# Reading a minibinder interface on an AMMECR1 domain protein, one replacement at a time

The surface this binder covers is a mixed one: an exposed loop rich in aromatic and charged side chains, a helix that presents lysines beside greasy residues, and a strand edge with open backbone. The target is an AMMECR1 domain-containing protein from Colwelliaceae, and the binder is a small helical protein with a C-terminal tail. Everything here, structures and outcomes alike, is computed by a prediction model; nothing has been measured.

Target sequence: MPALSCIELTTAEQQLAIDMVWLVLRESIKQQQLVMPAMPDCTVLQQQAGCFITLYVDEQLRGCIGTSVAEKPLWQNICTYSYNSAFKDYRFDPIKFAELKQLSFQISILSACSSIDNLGEQALVSELNAGVDGLVIEYQQHNALFLPSVWDALPKPEVFVAKLKVKAGLAEDYWHPDIKLFRFQTLLIKSAS

Starting binder, the first parent sequence: MSDKERMKEFRRLLREFEEKAEELAKLLKSGTEQEQMPVMKEMRKIADKLFDAIDKMEDPEEKAEAKKLLQDALKAARKTHKVLKKRGMFAFF

Structure prediction before any mutation:
Amino acid sequence: MPALSCIELTTAEQQLAIDMVWLVLRESIKQQQLVMPAMPDCTVLQQQAGCFITLYVDEQLRGCIGTSVAEKPLWQNICTYSYNSAFKDYRFDPIKFAELKQLSFQISILSACSSIDNLGEQALVSELNAGVDGLVIEYQQHNALFLPSVWDALPKPEVFVAKLKVKAGLAEDYWHPDIKLFRFQTLLIKSAS
Amino acid sequence: MSDKERMKEFRRLLREFEEKAEELAKLLKSGTEQEQMPVMKEMRKIADKLFDAIDKMEDPEEKAEAKKLLQDALKAARKTHKVLKKRGMFAFF
Repeated sequence: MPALSCIELTTAEQQLAIDMVWLVLRESIKQQQLVMPAMPDCTVLQQQAGCFITLYVDEQLRGCIGTSVAEKPLWQNICTYSYNSAFKDYRFDPIKFAELKQLSFQISILSACSSIDNLGEQALVSELNAGVDGLVIEYQQHNALFLPSVWDALPKPEVFVAKLKVKAGLAEDYWHPDIKLFRFQTLLIKSAS
Repeated sequence: MSDKERMKEFRRLLREFEEKAEELAKLLKSGTEQEQMPVMKEMRKIADKLFDAIDKMEDPEEKAEAKKLLQDALKAARKTHKVLKKRGMFAFF
């Protein structure tokens, strides 16, 4: 079966998602805690989907937290992970009001995952669509995920797969027939048009 | 659970985080990515627990103290952040 497409959002629906991120960031800085907006009047944002929120200040990474678990409405995940990316990414200090002038962000909305038959590592490397596919690997207690944006840093599929194994806690040269593989795609919404 | 008990558990978790950060710093100098990755994953898990512990504190003075302690520990880990960013691995973790 072909891979699933992402949830589609119109330009206006994408702007609503962008506006929610800005609202959460500004209000949560003022309140020093997560401030959830009201449920949007927007059916597509009420669908269940995982997302990641990536923040940039002066075009440098400033936080990136999210979930692949599609068990909550998309608007709730967008708001929660906007806050978590700004305040609960241990790699960075909590975001400050002064940084908002130089802030931009991306919203990555995940499609449903579709399984990939494990026909060996080389088959996987040959099948992946660089720049398009997100990849999930699961083997016993080892699991990891790369978003499609990781292709920017790891454009070679063999390196992409090897580094995903390392993130999962496996050796770069390890492969087992019981490894489970899944692919997904993302709809990418950028704060600046 | 009282805020005194929450602060005691928070300080225990914070010591654990600091130990992992020191371990990562050593591994960045002399270790492999395969050795570094499990430590980074554990640090994120501990940090999530630290943030949750702060959220559950009711006394504003205790909460403010816990936030300061966590920020100090994160600053100590800042060298790790610069190394990962320079190597282009930062976006993966």

In the starting model, helix 2 of the binder does most of the work. One end lies by the target's K163, V166 and K167, and the other by its Y90 and K88. Helix 3 flanks the Y90 loop, and the binder's tail tucks F92 against the target's F146, V150 and L154.

## F90W

This replacement swaps one aromatic for a larger one in the binder's C-terminal loop. Model says F90W leaves the interface with the target intact, so the parent sequence stays as it is. F90 packs on the target's R91 and F92, and its backbone hydrogen-bonds to R91. W90 keeps the backbone bond and the R91 packing but loses touch with F92. Probably the shared aromatic character is enough here, since a flat ring can still lie against the arginine.

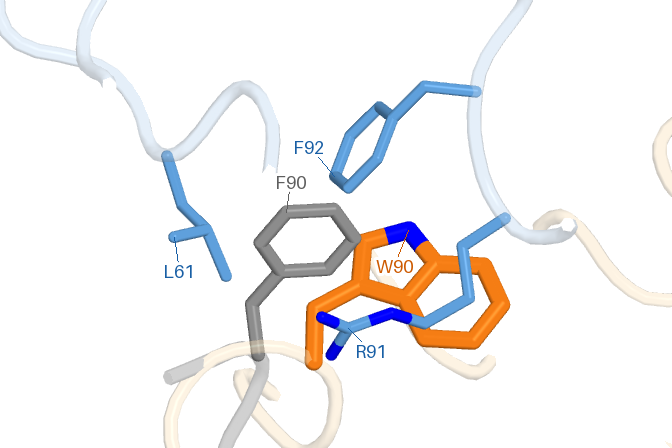
Close-up of F90W with the target's L61, R91 and F92; the old side chain is gray, the new one orange and the target's residues blue. In every panel, a dashed line is a polar contact in that particular model; the description keeps to bonds found in a majority of the models.

## Q71E

Here a neutral side chain on helix 3 becomes an acid of nearly the same size. With Q71E introduced, the predicted affinity of the binder for the target holds steady, and the parent sequence is kept. Q71 packs on the target's P94, while E71 makes no lasting contact. The likely reading is that this edge contact contributes little to begin with.

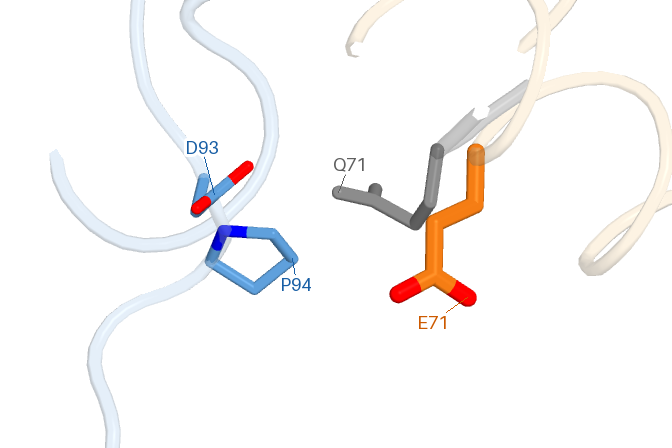
Close-up of Q71E with the target's D93 and P94.

## D55L

Position 55 lies toward the end of helix 2, and the candidate trades its acid for a greasy leucine. D55L against the target: likely far worse than the parent sequence, which carries on unchanged. In the parent, D55 forms a salt bridge with the target's K88. Leucine has no charge to offer that lysine, which probably hurts. The model gives no trustworthy placement for this candidate, though, so its new contacts can't be read.

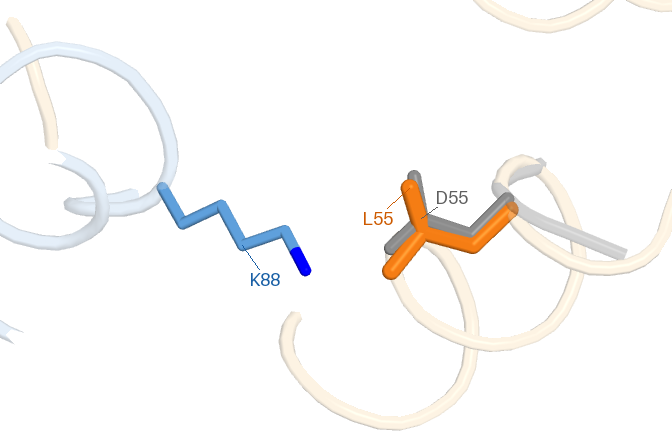
Close-up of D55L beside the target's K88, with the variant laid onto the earlier design's pose.

## R78W

On helix 3, this candidate replaces a long, positively charged side chain with a bulky aromatic one. Here's my read on R78W: probably a large loss in affinity, as far as the model can tell, and the parent sequence stays. R78 pairs with the target's D93 in a salt bridge. Tryptophan can't supply the positive charge, a plausible part of the problem. Again there is no dependable pose, so what W78 does instead is unknown.

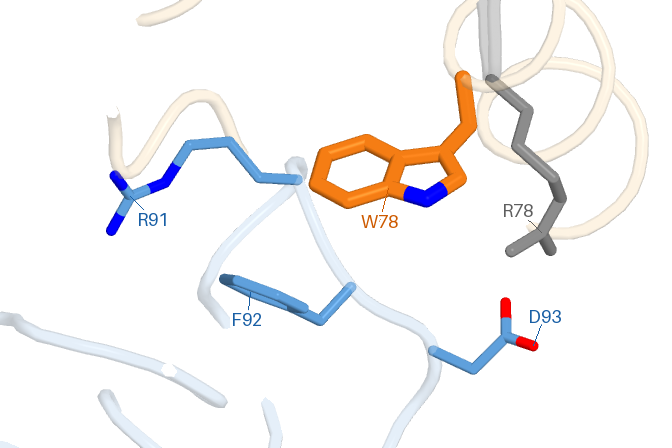
Close-up of R78W with the target's R91, F92 and D93, with the variant laid onto the earlier design's pose.

## P38M

This replacement puts a long, flexible, apolar side chain in place of a proline on helix 2. The predicted effect of P38M on binding is positive, and the candidate becomes the new parent sequence. P38 has no steady contact with the target. M38 packs on H142 and G169, and its neighbor Q34 now also reaches G169 and L170. The gain probably comes from methionine's extra reach, which covers surface the proline leaves bare.

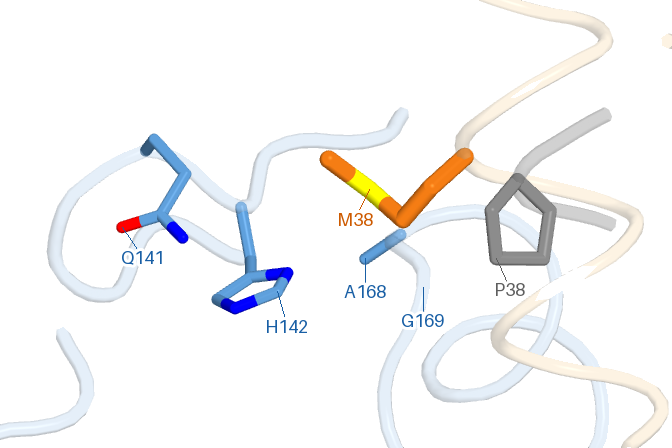
Close-up of P38M with the target's Q141, H142, A168 and G169.

## R44Q/D55S

Two helix 2 positions change together: an arginine becomes a glutamine and an aspartate becomes a serine. Model says R44Q/D55S weakens the interface with the target, so the parent sequence does not move. R44 packs on the target's Y90 but sits near R91, a like charge. Q44 keeps the Y90 packing and adds hydrogen bonds to the backbone of K88 and Y90, which looks fine on paper. S55, however, no longer pairs with K88, and the binder's A47 and Q71 let go of Y90 and P94. The missing salt bridge is a reasonable suspect, but the pair can't be separated from this result alone.

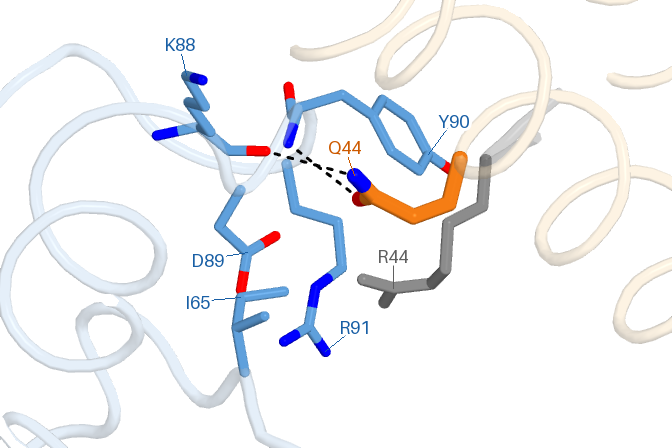
Close-up of R44Q with the target's I65, K88, D89, Y90 and R91.

## M37Y/F51W

Two more helix 2 positions change at once: methionine to tyrosine near one end of the contact, phenylalanine to tryptophan near the other. With M37Y/F51W introduced, the predicted affinity of the binder for the target rises, and this candidate becomes the parent sequence. Y37 packs on V166 and K167 just as M37 does. W51 keeps F51's packing on K88 and Y90 and adds D89. Elsewhere, Q34 packs on V166 and the binder's F93 settles on R91. Larger aromatic surface is a likely reason for the gain, though nothing here says how much each replacement contributes.

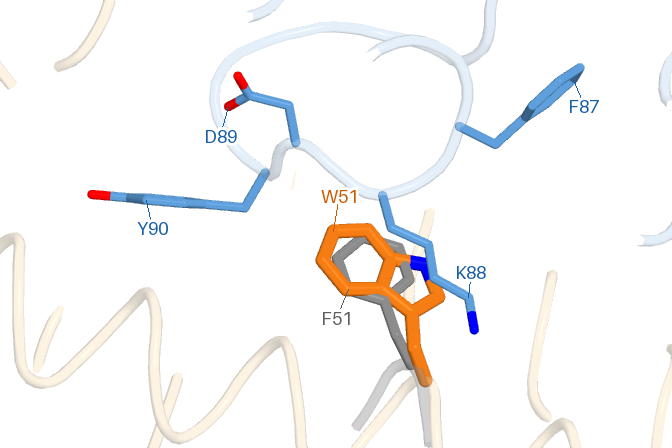
Close-up of F51W with the target's F87, K88, D89 and Y90.

## Y37M/K41S

This candidate returns position 37 to methionine and shortens the lysine one turn further along helix 2 to a serine. Y37M/K41S against the target: likely worse than the parent sequence, which is retained. M37 still packs on V166 but trades K167 for K163. K41 hydrogen-bonds to the backbone of both N143 and K167; S41 keeps only the K167 bond and packs on that residue. Serine is probably too short to serve both sites. Some contacts appear elsewhere, including a bond from Q34 to the backbone of E172, yet they don't rescue the prediction. The two changes remain tangled together.

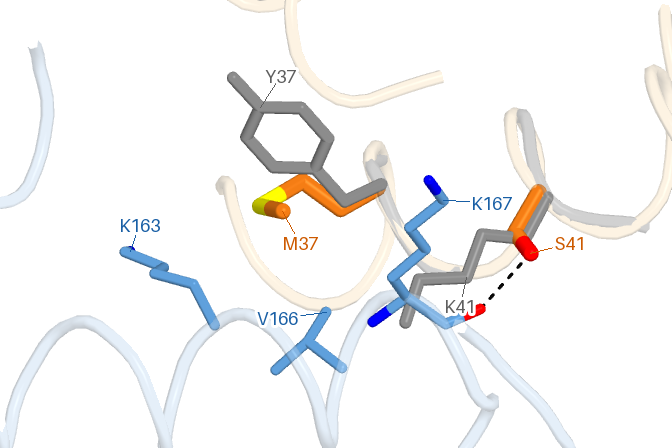
Close-up of Y37M and K41S with the target's K163, V166 and K167, with the old binder laid onto the new pose.

## W51D

Now the tryptophan on helix 2 gives way to a small acid. Here's my read on W51D: probably a large loss in predicted affinity, and the parent sequence holds. W51 packs across K88, D89 and Y90. D51 manages a hydrogen bond to Y90, but the whole pose shifts: F17 leaves Y90 and D55 loses its salt bridge with K88. R78 picks up new contacts around R91, F92 and D93. The likely cause is the loss of broad aromatic packing, which one polar bond doesn't replace.

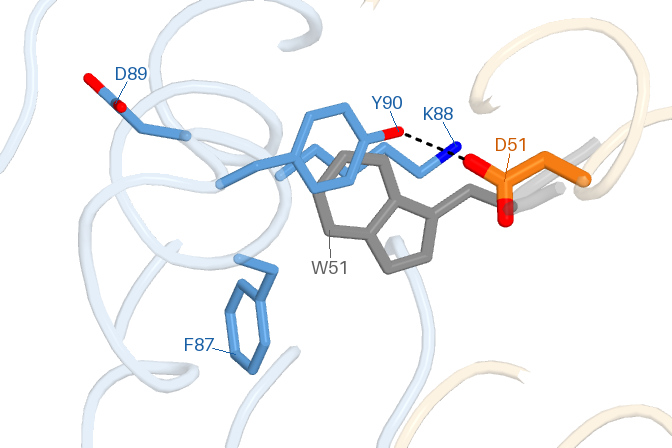
Close-up of W51D with the target's F87, K88, D89 and Y90.

## Q34D/Y37M

At the start of the helix 2 contact, a glutamine becomes a shorter acid while position 37 goes back to methionine. The predicted effect of Q34D/Y37M on binding is negative, so the parent sequence is kept. Q34 packs on V166, G169 and L170. D34 gains a salt bridge with K163 and still touches V166, but gives up G169 and L170 and sits close to E172. That like charge probably offsets some of what the salt bridge offers. M37 packs on V166 and K167 as Y37 does, so its contacts don't show what it contributes to the result.

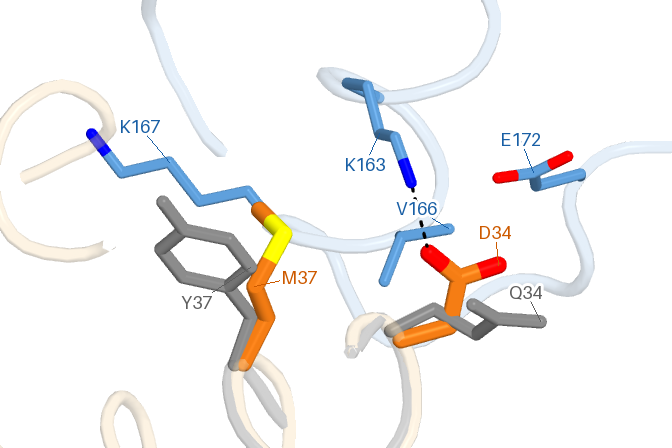
Close-up of Q34D and Y37M with the target's K163, V166, K167 and E172, with the old binder laid onto the new pose.

## R44V/R78K

One arginine, on helix 2, becomes a short apolar valine; the other, on helix 3, becomes a lysine. Model says R44V/R78K weakens the interface with the target, and by a wide margin, so the parent sequence stays. V44 still packs on Y90. K78 keeps the positive charge but has no steady contact with D93, so charge alone probably isn't enough there. A47 also drops its packing on Y90, the M40 backbone loses its hydrogen bond to Y90, and M38 leaves H142. The share owed to each replacement is unresolved.

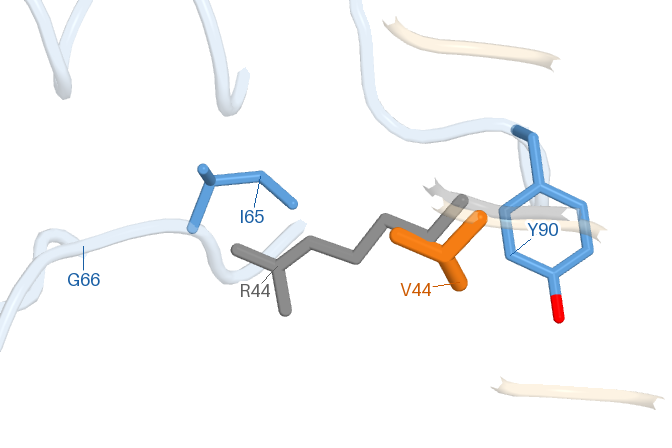
Close-up of R44V with the target's I65, G66 and Y90.

## Q34M

This candidate makes position 34 on helix 2 apolar, with a side chain of similar length. With Q34M introduced, the predicted affinity of the binder for the target falls, and the parent sequence remains. M34 still packs on G169 and L170 but loses V166, and M38 loses H142. Glutamine's polar end may simply suit this mixed surface better; the contact changes are modest and don't settle it.

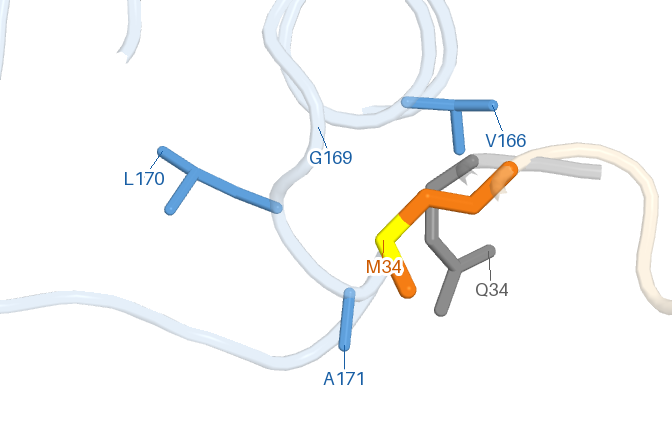
Close-up of Q34M with the target's V166, G169, L170 and A171.

## E33R

Near the start of helix 2, an acid becomes a base. E33R against the target: likely worse than the parent sequence, which is unchanged. E33 forms a salt bridge with K163 and packs on V166, despite having E172 nearby. R33 only grazes V166. New contacts from Q34 to the backbone of L170, and from R78 to R91 and the backbone of Y90, don't make up the difference. Placing a positive charge where the target already has a lysine is the probable fault.

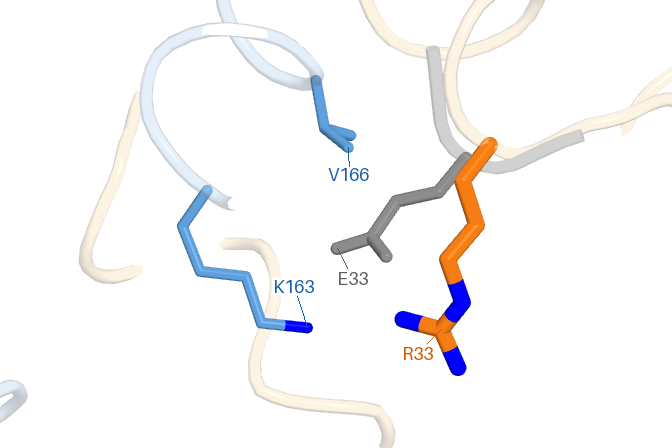
Close-up of E33R with the target's K163 and V166.

## A47L

Midway along helix 2, a small alanine becomes a bulkier leucine. Here's my read on A47L: probably a large loss in predicted affinity, with the parent sequence kept. Both side chains pack on Y90. With L47 in place, though, F17 and R44 come off Y90, and the backbone of M40 loses its hydrogen bond there. The added bulk probably crowds out the neighbors that share this tyrosine.

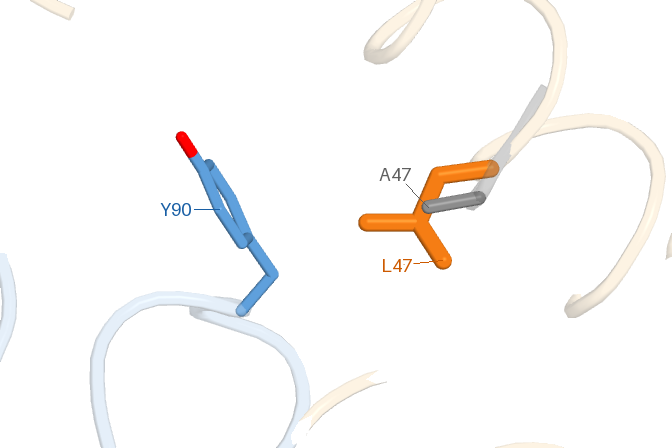
Close-up of A47L with the target's Y90.

## L74P

On helix 3, a leucine facing the target gives way to proline. The predicted effect of L74P on binding is strongly negative, and the parent sequence stands. L74 packs on Y90; P74 hardly meets it. W51 also loses Y90 and D89, and M38 loses H142, while A77 and H81 find new packing on Y90 and F92. Proline fits poorly inside a helix, so a disturbed helix 3 is a likely explanation.

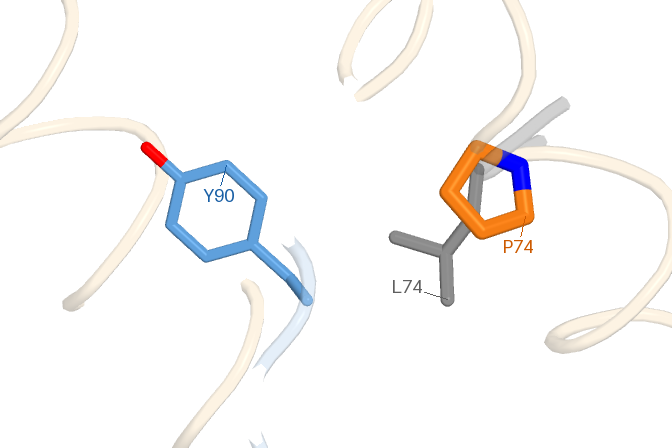
Close-up of L74P with the target's Y90.

## The best design

The overall best is the parent sequence carrying P38M, M37Y and F51W, predicted to be far better than the starting binder.

Final binder: MSDKERMKEFRRLLREFEEKAEELAKLLKSGTEQEQYMVMKEMRKIADKLWDAIDKMEDPEEKAEAKKLLQDALKAARKTHKVLKKRGMFAFF

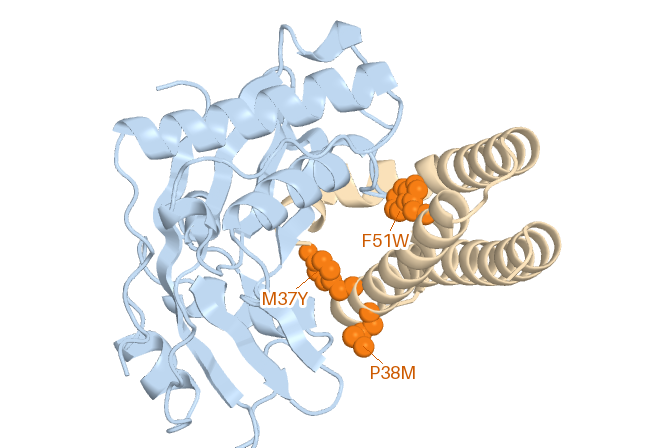
The whole final complex, with the target pale blue, the binder pale orange and the side chains that differ from the start shown as orange spheres.

## What this target wants from a binder

The predictions favor a binder that surrounds the target's Y90 without crowding it. Position 51 wants a broad aromatic, and an acid there is a poor trade. Position 47 favors something small, and position 74 favors leucine over a helix-disturbing proline. Arginine at 44 is the safer choice, but its alternatives are only seen alongside other changes.

Charges should answer the target's own. An acid at 33 suits K163, and an acid at 55 suits K88. Arginine at 78 suits D93; tryptophan fails there, and lysine does no better in a joint change.

At the other end of helix 2, methionine at 38 covers H142 and G169, and glutamine at 34 bridges V166, G169 and L170 better than the replacements tried. Tyrosine at 37 and lysine at 41 look worth keeping, though neither is tested alone. Positions 71 and 90 appear more forgiving, at least toward the similar side chains tried. The tail's F92, buried against F146, V150, A153 and L154, is never varied, so its importance is only suggested by its contacts.